# A helical minibinder against purine nucleoside phosphoramidase

Purine nucleoside phosphoramidase is an enzyme of the histidine triad family that cleaves phosphorus–nitrogen bonds in nucleotide derivatives. The site considered here comprises its N-terminal segment with a short helix, the loop that follows, and two neighbouring loops.

Target sequence: MSSVFTQIINGKLPADIVHEDDQCIVIKDIHPQAPVHLLVIPRKPLLSLAEADDSDAALLGHLMLVARRVANDAGIGHGFRLIANNGAAAGQTVDHLHFHILGGRRYGEANL

Starting binder, 65 residues long: SEEELEEEEEELENDLRYIIRLYDHYARKARRQGESVREQLRRIPAMFREYKEEYERVRRRRRQQ

Predicted starting complex, target first:
Amino acid sequence: MSSVFTQIINGKLPADIVHEDDQCIVIKDIHPQAPVHLLVIPRKPLLSLAEADDSDAALLGHLMLVARRVANDAGIGHGFRLIANNGAAAGQTVDHLHFHILGGRRYGEANL
Amino acid sequence: SEEELEEEEEELENDLRYIIRLYDHYARKARRQGESVREQLRRIPAMFREYKEEYERVRRRRRQQ
């Protein structure tokens, strides 16, 4: 069964899409944990960061640069967190690689 | 394997929770924005049924092991 993120990528489920290209989409999180909460999602259905291999280096680099771009476009380029939750113990619930972009609030080291 | 089925059940359960949250999100949005959101809203129950059927299939297979 494909992930819910694959269904969004294929237009079968709705999302608030803020960026699309041939390698990824960026959507708004439906349960935001910050005033700006975006998800960077590769079209390639890697299960997690731990499941990536060295041949994914260009894709991963692209995702990081897209994160920078969409953070700037959302007005949080001056301060944002980029988080990958790998595995259930780290809070991953969808088995499709995605990066959280969080900003629009102040963070400290106690929030790690 | 039993471990693979357990993992598959957990994945489907998490996906079902996401689909429920998605429905709630867009149902609230449709009350304010009307027709354009309602077409997307109609797709969500169909997808929920597909995931629910697969979830129940996996659970039946686990009971048979």
């Amino acid at each position: 069964m494909s992930s819910v993120f694959t269904q969004i990528i294929n237009g079968k489920l709705p999302a608030d899409i803020v960026h699309e290209d041939d390698q990824c989409i960026v959507i708004k999180d439906i349960h935001p944990q910050a005033p700006v909460h975006l998800l960077v999602i590769p079209r390639k259905p890697l299960l997690s960061l731990a499941e990536a291999d060295d041949s994914d280096a260009a894709l991963l680099g692209h995702l990081m640069l897209v994160a920078r771009r969409v953070a700037n476009d959302a007005g949080i380029g001056h301060g944002f967190r980029l988080i990958a939750n790998n595995g259930a113990a780290a809070g991953q619930t969808v088995d499709h690689l995605h990066f959280h972009i969080l900003g629009g609030r102040r963070y400290g080291e106690a929030n790690l | 394997s039993e471990e693979e089925l357990e993992e598959e059940e957990e994945e489907l359960e998490n996906d079902l929770r996401y689909i429920i949250r998605l429905y709630d999100h867009y149902a609230r949005k449709a009350r304010r924005q009307g027709e354009s959101v309602r077409e997307q809203l109609r797709r969500i129950p169909a997808m929920f049924r597909e995931y629910k059927e697969e979830y129940e299939r996996v659970r039946r297979r686990r009971r048979q092991q």

The binder meets the site with two helices. Helix 1 runs past target T93, V4, I30 and D16, while helix 2 lies along target P14, L13, Q7 and M1. Each step mutates the best design so far and is judged against it. All structures and effects on binding come from computation rather than experiment.

## Along helix 1

Step 1, Y26K+M47L, is predicted to diminish binding greatly. Binder Y26 rests against target P14 and A15 and hydrogen-bonds to D16. Lysine keeps P14 and forms a salt bridge with D16, but gives up A15. On helix 2, leucine retains methionine's contacts with target Q7 and L13 but misses K12. The charge pair may be poor compensation for the lost packing, though either mutation could be responsible.

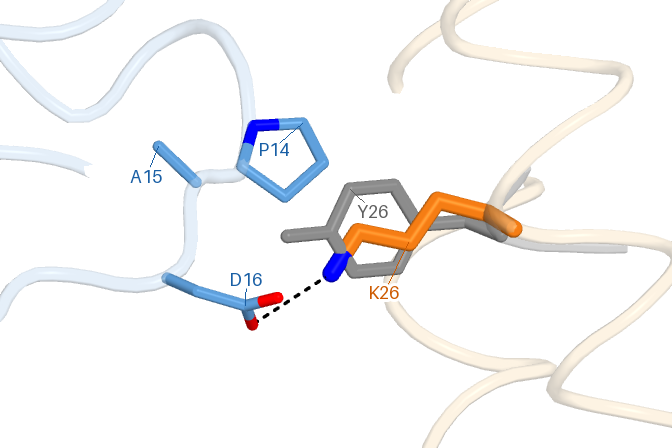
Y26K beside target P14, A15 and D16, with the old side chain gray, the new one orange and target residues blue. These views use one predicted model apiece and draw its polar contacts as dashes; the description keeps to bonds found in a majority of the models.

With D15V+H25V in step 2, predicted affinity is much lower. Binder V15 adds target L13 to the aspartate's contact with V4, and binder V25 touches target I30 as the histidine does. However, the binder shifts as a whole, and its Y18 loses target F5. Valine has a low helix propensity, so two of them may disturb helix 1.

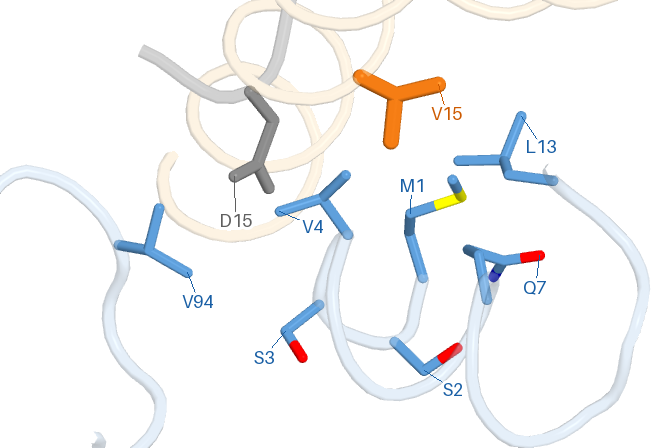
D15V among target residues including V4, Q7 and L13.

Step 3 introduces L12P+L22F and is expected to give a far weaker binder. Originally, binder L12 touches target M1, and binder L22 sits against target L13, P14 and I30. The mutant cannot be placed reliably on the target. Proline may break the helix, or phenylalanine may crowd the leucine's space.

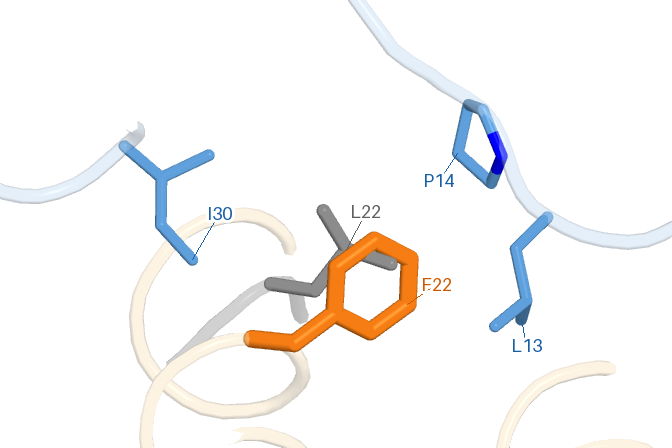
L22F with target L13, P14 and I30.

## Helix 2 opposite target K12 and L13

M47Q, in step 4, is predicted to be tolerated, with little change in binding. Glutamine reaches the same target residues as methionine: Q7, K12 and L13. This partly polar patch appears to accept an amide of similar length. The starting design remains the best so far.

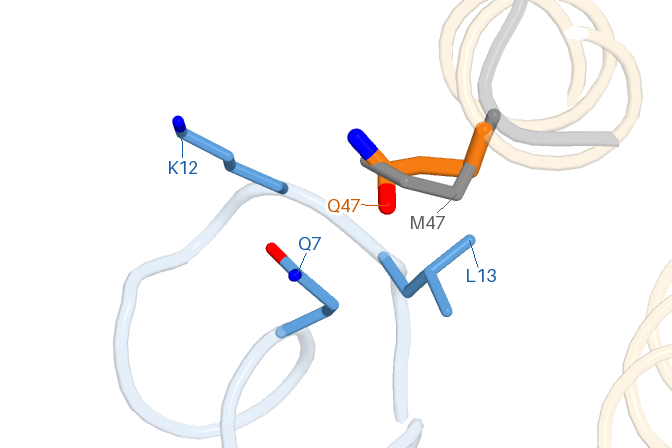
M47Q beside target Q7, K12 and L13.

In step 5, P45V+M47V is predicted to boost binding, and both mutations are carried forward. Binder position 45 has no lasting target contact with either side chain. The shorter V47 keeps target K12 and L13 but lets go of Q7, and binder Y26 loses its hydrogen bonds to target D16. These contacts do not explain the gain. Replacing proline restores a backbone NH and might steady helix 2, but this step cannot separate the two mutations.

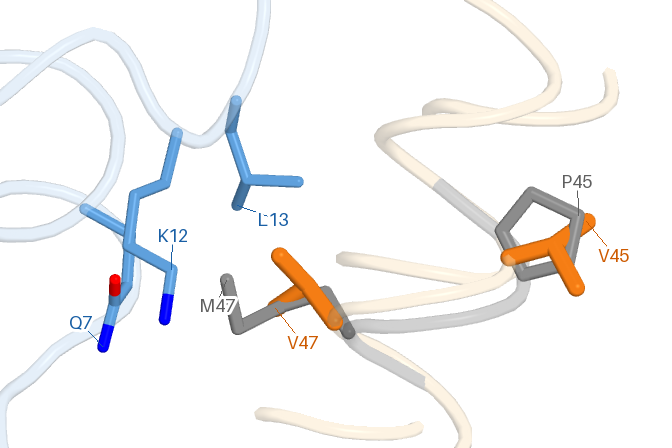
M47V and P45V, shown with target Q7, K12 and L13.

## Around the target's N-terminus and T93

Step 6, Y18D, is predicted to be severely damaging. The binder's tyrosine spans target V4, F5, I8 and I30, a continuous hydrophobic surface. Aspartate leaves all four and only grazes target T93 and V94. A short, charged side chain cannot cover this surface, which probably accounts for the size of the loss.

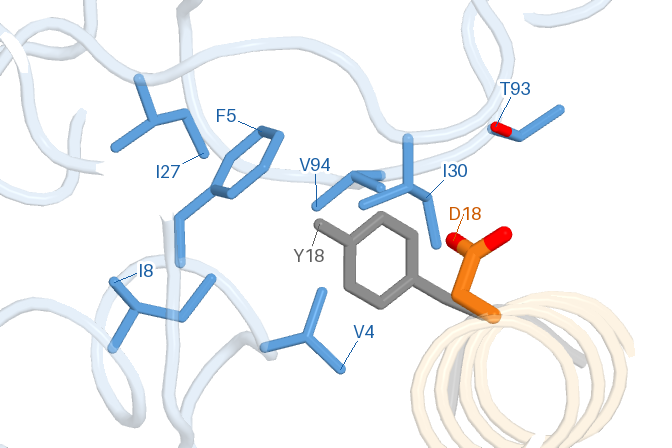
Y18D with target V4, F5, I8 and I30, and nearby T93 and V94.

Predicted affinity is lower after Y51W in step 7. Binder Y51 lies against target M1 and Q7 and hydrogen-bonds to Q7 and the backbone of S2. Tryptophan keeps only the M1 contact, while binder L12 and E54 both lose theirs with M1. The larger ring lacks the hydroxyl and seems to displace its neighbours.

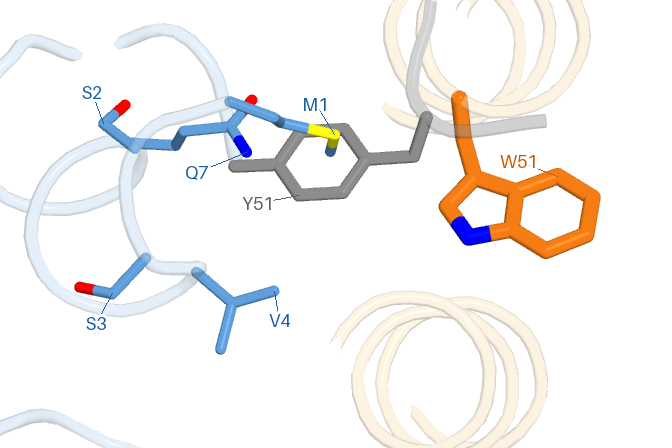
Y51W beside target M1, S2 and Q7.

The N14V design of step 8 is expected to be a weaker binder. The binder's asparagine touches target T93 and can hydrogen-bond to its backbone. Valine touches both T93 and V94 but has no polar group to offer, suggesting that this loop prefers a polar partner to extra hydrophobic contact.

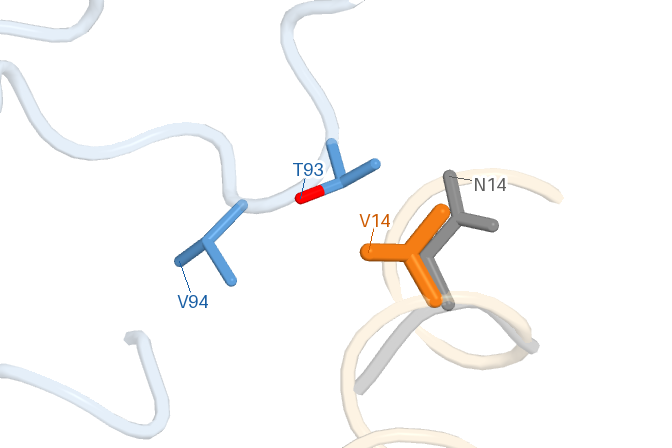
N14V next to target T93 and V94.

## The binder's tail and the middle of the interface

R61L is the mutation in step 9, and it is predicted to be advantageous. Neither arginine nor leucine at this binder position holds a contact with the target, so any effect is presumably indirect. Removing one charge from an arginine-rich stretch may ease repulsion within helix 2. L61 joins V45 and V47 in the best design so far.

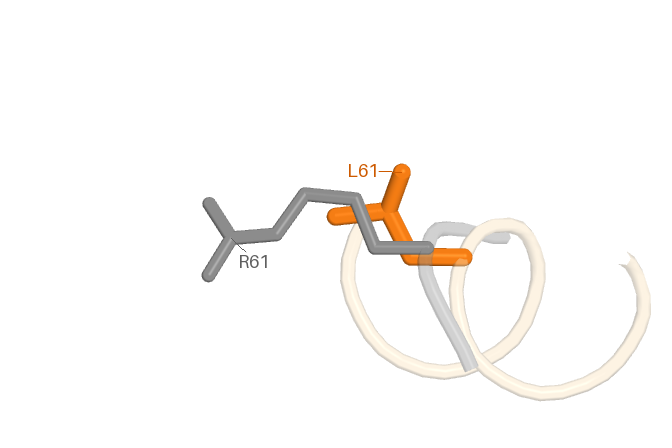
R61L, with no target residue near enough to be drawn.

Step 10 makes L22I, and predicted affinity falls steeply. Isoleucine keeps target P14 and I30 but loses L13, and binder Y18 slips off target I8. The two side chains have the same volume, but isoleucine branches closer to the backbone. Shape therefore appears to matter here, beyond hydrophobicity alone.

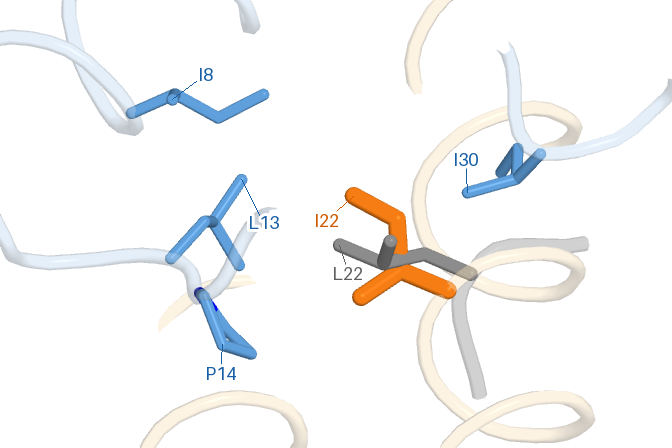
L22I among target I8, L13, P14 and I30.

Y18Q+L22Y, in step 11, is predicted to diminish binding sharply. Of the binder tyrosine's four target partners, Q18 retains only V4. The new ring at binder position 22 reaches target I8 and I30 but abandons L13 and P14. Moving the aromatic group one turn along the helix apparently fails to reproduce the original fit.

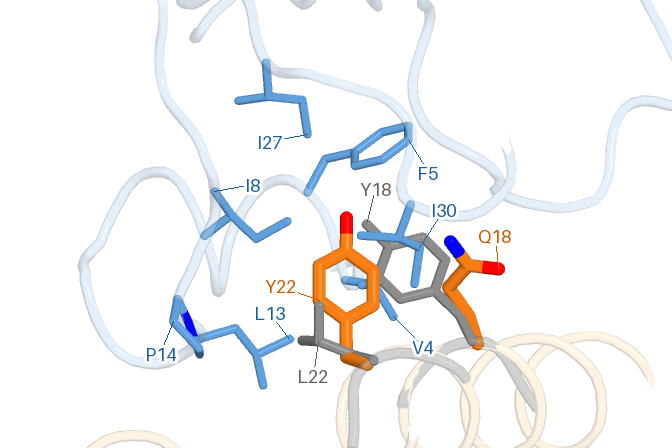
Y18Q and L22Y with target V4, F5, I8, L13, P14 and I30.

## Contacts near target Q7

Step 12 restores methionine with V47M and leaves predicted affinity about the same. The longer side chain regains target Q7 alongside K12 and L13, to no evident benefit, so V47 stays. The near equivalence hints that the gain in step 5 owes more to P45V.

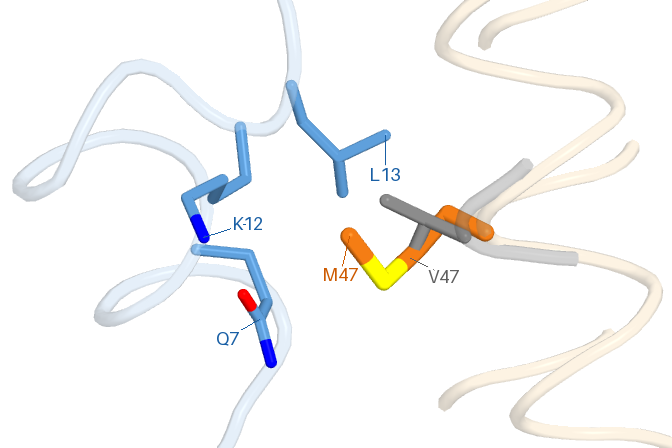
V47M beside target Q7, K12 and L13.

In step 13, D15R+V47S is predicted to be highly damaging. Like the aspartate, binder R15 touches target V4, and it adds a salt bridge with D95 and hydrogen bonds to the backbone of M1 and S2. Binder S47 hydrogen-bonds to target Q7 and keeps L13 but loses K12. The new polar bonds may not repay the cost of shedding water, or serine may simply be too small.

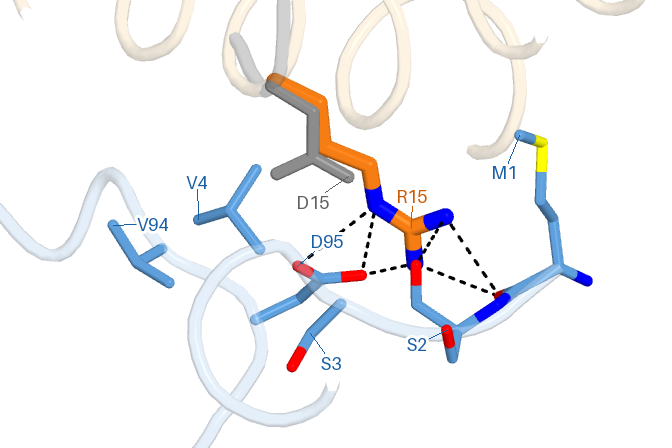
D15R with target M1, S2, V4 and D95.

Step 14, I44F+Y51I, is expected to yield a much weaker binder. Binder F44 extends the isoleucine's contact from target P14 to L13 as well. Binder I51, however, gives up target M1, S2 and Q7 and only brushes V4. Binder Y18 also loses target I8, and binder L22 loses P14. Both the missing tyrosine and crowding by phenylalanine could contribute.

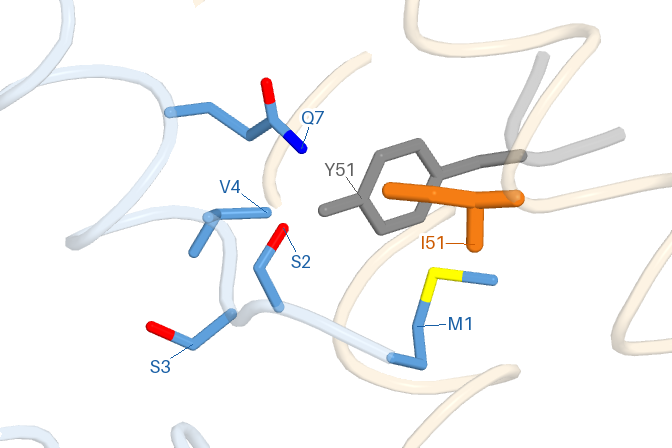
Y51I near target M1, S2, V4 and Q7.

## The polar margins

For Y26R in step 15, predicted affinity is lower. In the best design so far, binder Y26 lies on target P14 and hydrogen-bonds to the backbone of A15. Arginine preserves both interactions, packs against A15 and forms a salt bridge with D16, so the contacts alone do not explain the loss. A rigid ring may suit the proline better than a flexible charged chain, consistent with the lysine in step 1.

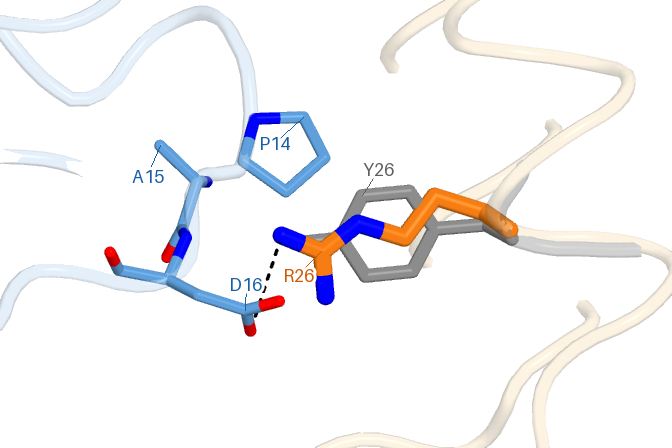
Y26R beside target P14, A15 and D16.

D15W+Y51E, in step 16, is predicted to diminish binding substantially. Binder W15 keeps target V4, reaches M1 and Q7, and hydrogen-bonds to Q7. Binder E51 retains the M1 contact and a hydrogen bond to Q7, but loses the packing against Q7 and the bond to the S2 backbone. Binder I19 also leaves target V4. Added bulk at position 15 does not seem to stand in for the tyrosine, and may itself be unwelcome.

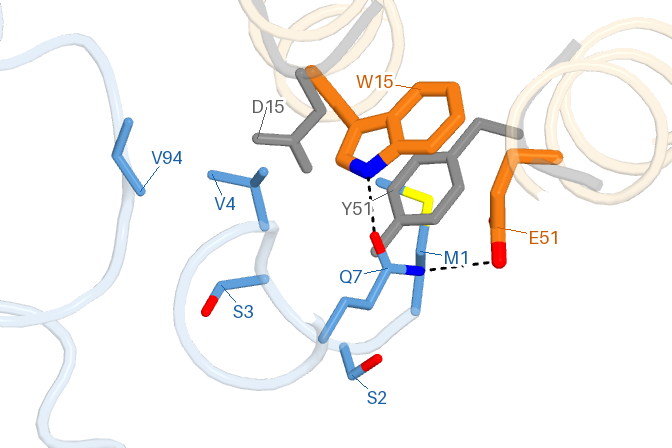
Y51E and D15W with target M1, S2, V4 and Q7.

Step 17 combines R21E+I44V and is predicted to be damaging. Binder E21 touches and hydrogen-bonds to target H31, as the arginine does, and binder V44 still meets target P14. With the partners unchanged, the cause is unclear. The reversed charge near an acidic target and the thinner cover over P14 are both candidates.

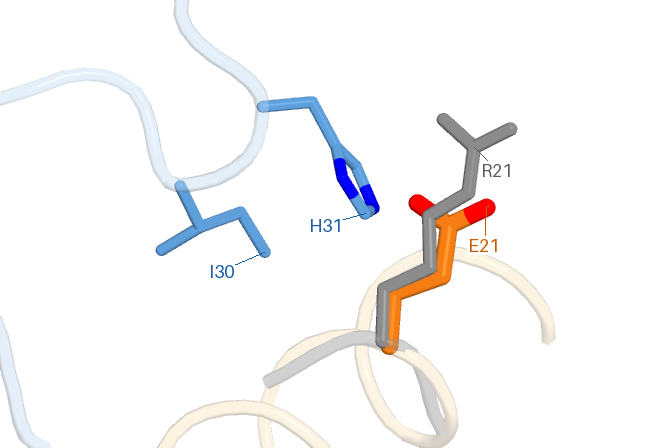
R21E beside target I30 and H31.

## Outside the contact surface

Q64A, in step 18, is predicted to be tolerated without a notable gain. This position near the binder's C-terminus has no persistent target contact before or after, and the mutation is not kept.

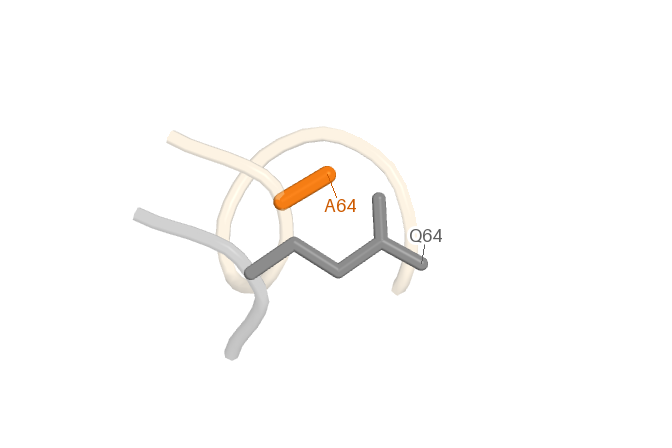
Q64A, with no target residue close enough to show.

Step 19, R32E+R62A, also leaves predicted binding essentially unchanged and is not adopted. Neither binder position engages the target, although binder R43 picks up a contact with target P14. Removing arginines is evidently not enough in itself to reproduce the predicted gain of R61L.

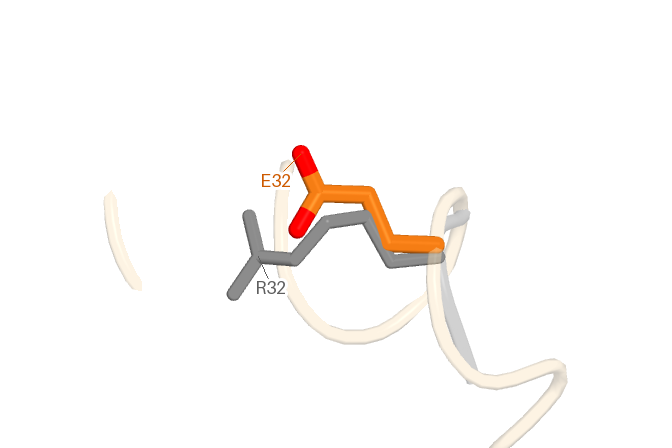
R32E, with no target residue within drawing range.

## What the site asks of a binder

The best design overall carries P45V+M47V+R61L. It is expected to be a stronger binder than the starting design, and its interface is modelled with confidence.

Final sequence: SEEELEEEEEELENDLRYIIRLYDHYARKARRQGESVREQLRRIVAVFREYKEEYERVRRLRRQQ

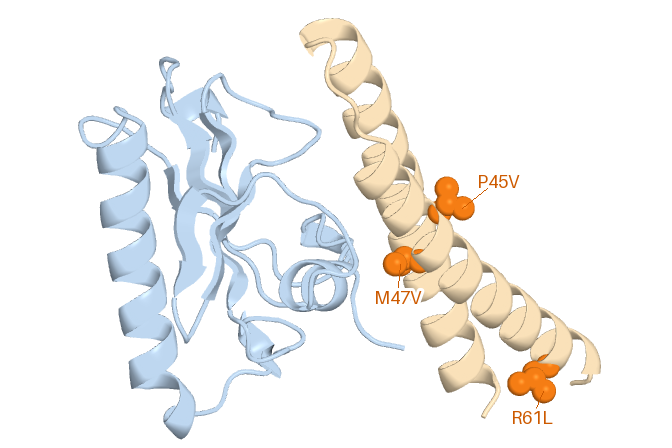
The whole final complex, with the target pale blue, the binder pale orange and side chains that differ from the start as orange spheres.

The predictions favor a closely fitted hydrophobic centre. Binder position 18 needs a broad ring such as tyrosine over target V4, F5, I8 and I30, and position 22 needs the shape of leucine against target L13, P14 and I30.

At the edges, they favor groups that combine packing with hydrogen bonding: binder Y51 at target M1, S2 and Q7, binder Y26 at target P14 and A15, and binder N14 at target T93. Binder D15, R21 and I44 are best retained, though they are changed only in paired mutations. Position 47 is more permissive, accepting methionine, valine or glutamine. The predicted gains add no target contacts at the mutated positions and may reflect a steadier helix 2.

The changes to avoid are small or charged replacements for the three interface tyrosines, reshaping of L22, and probably proline within the helices. A new salt bridge to target D16 or D95 is no reason in itself to accept a mutation, since every design that gains one at the mutated position has lower predicted affinity.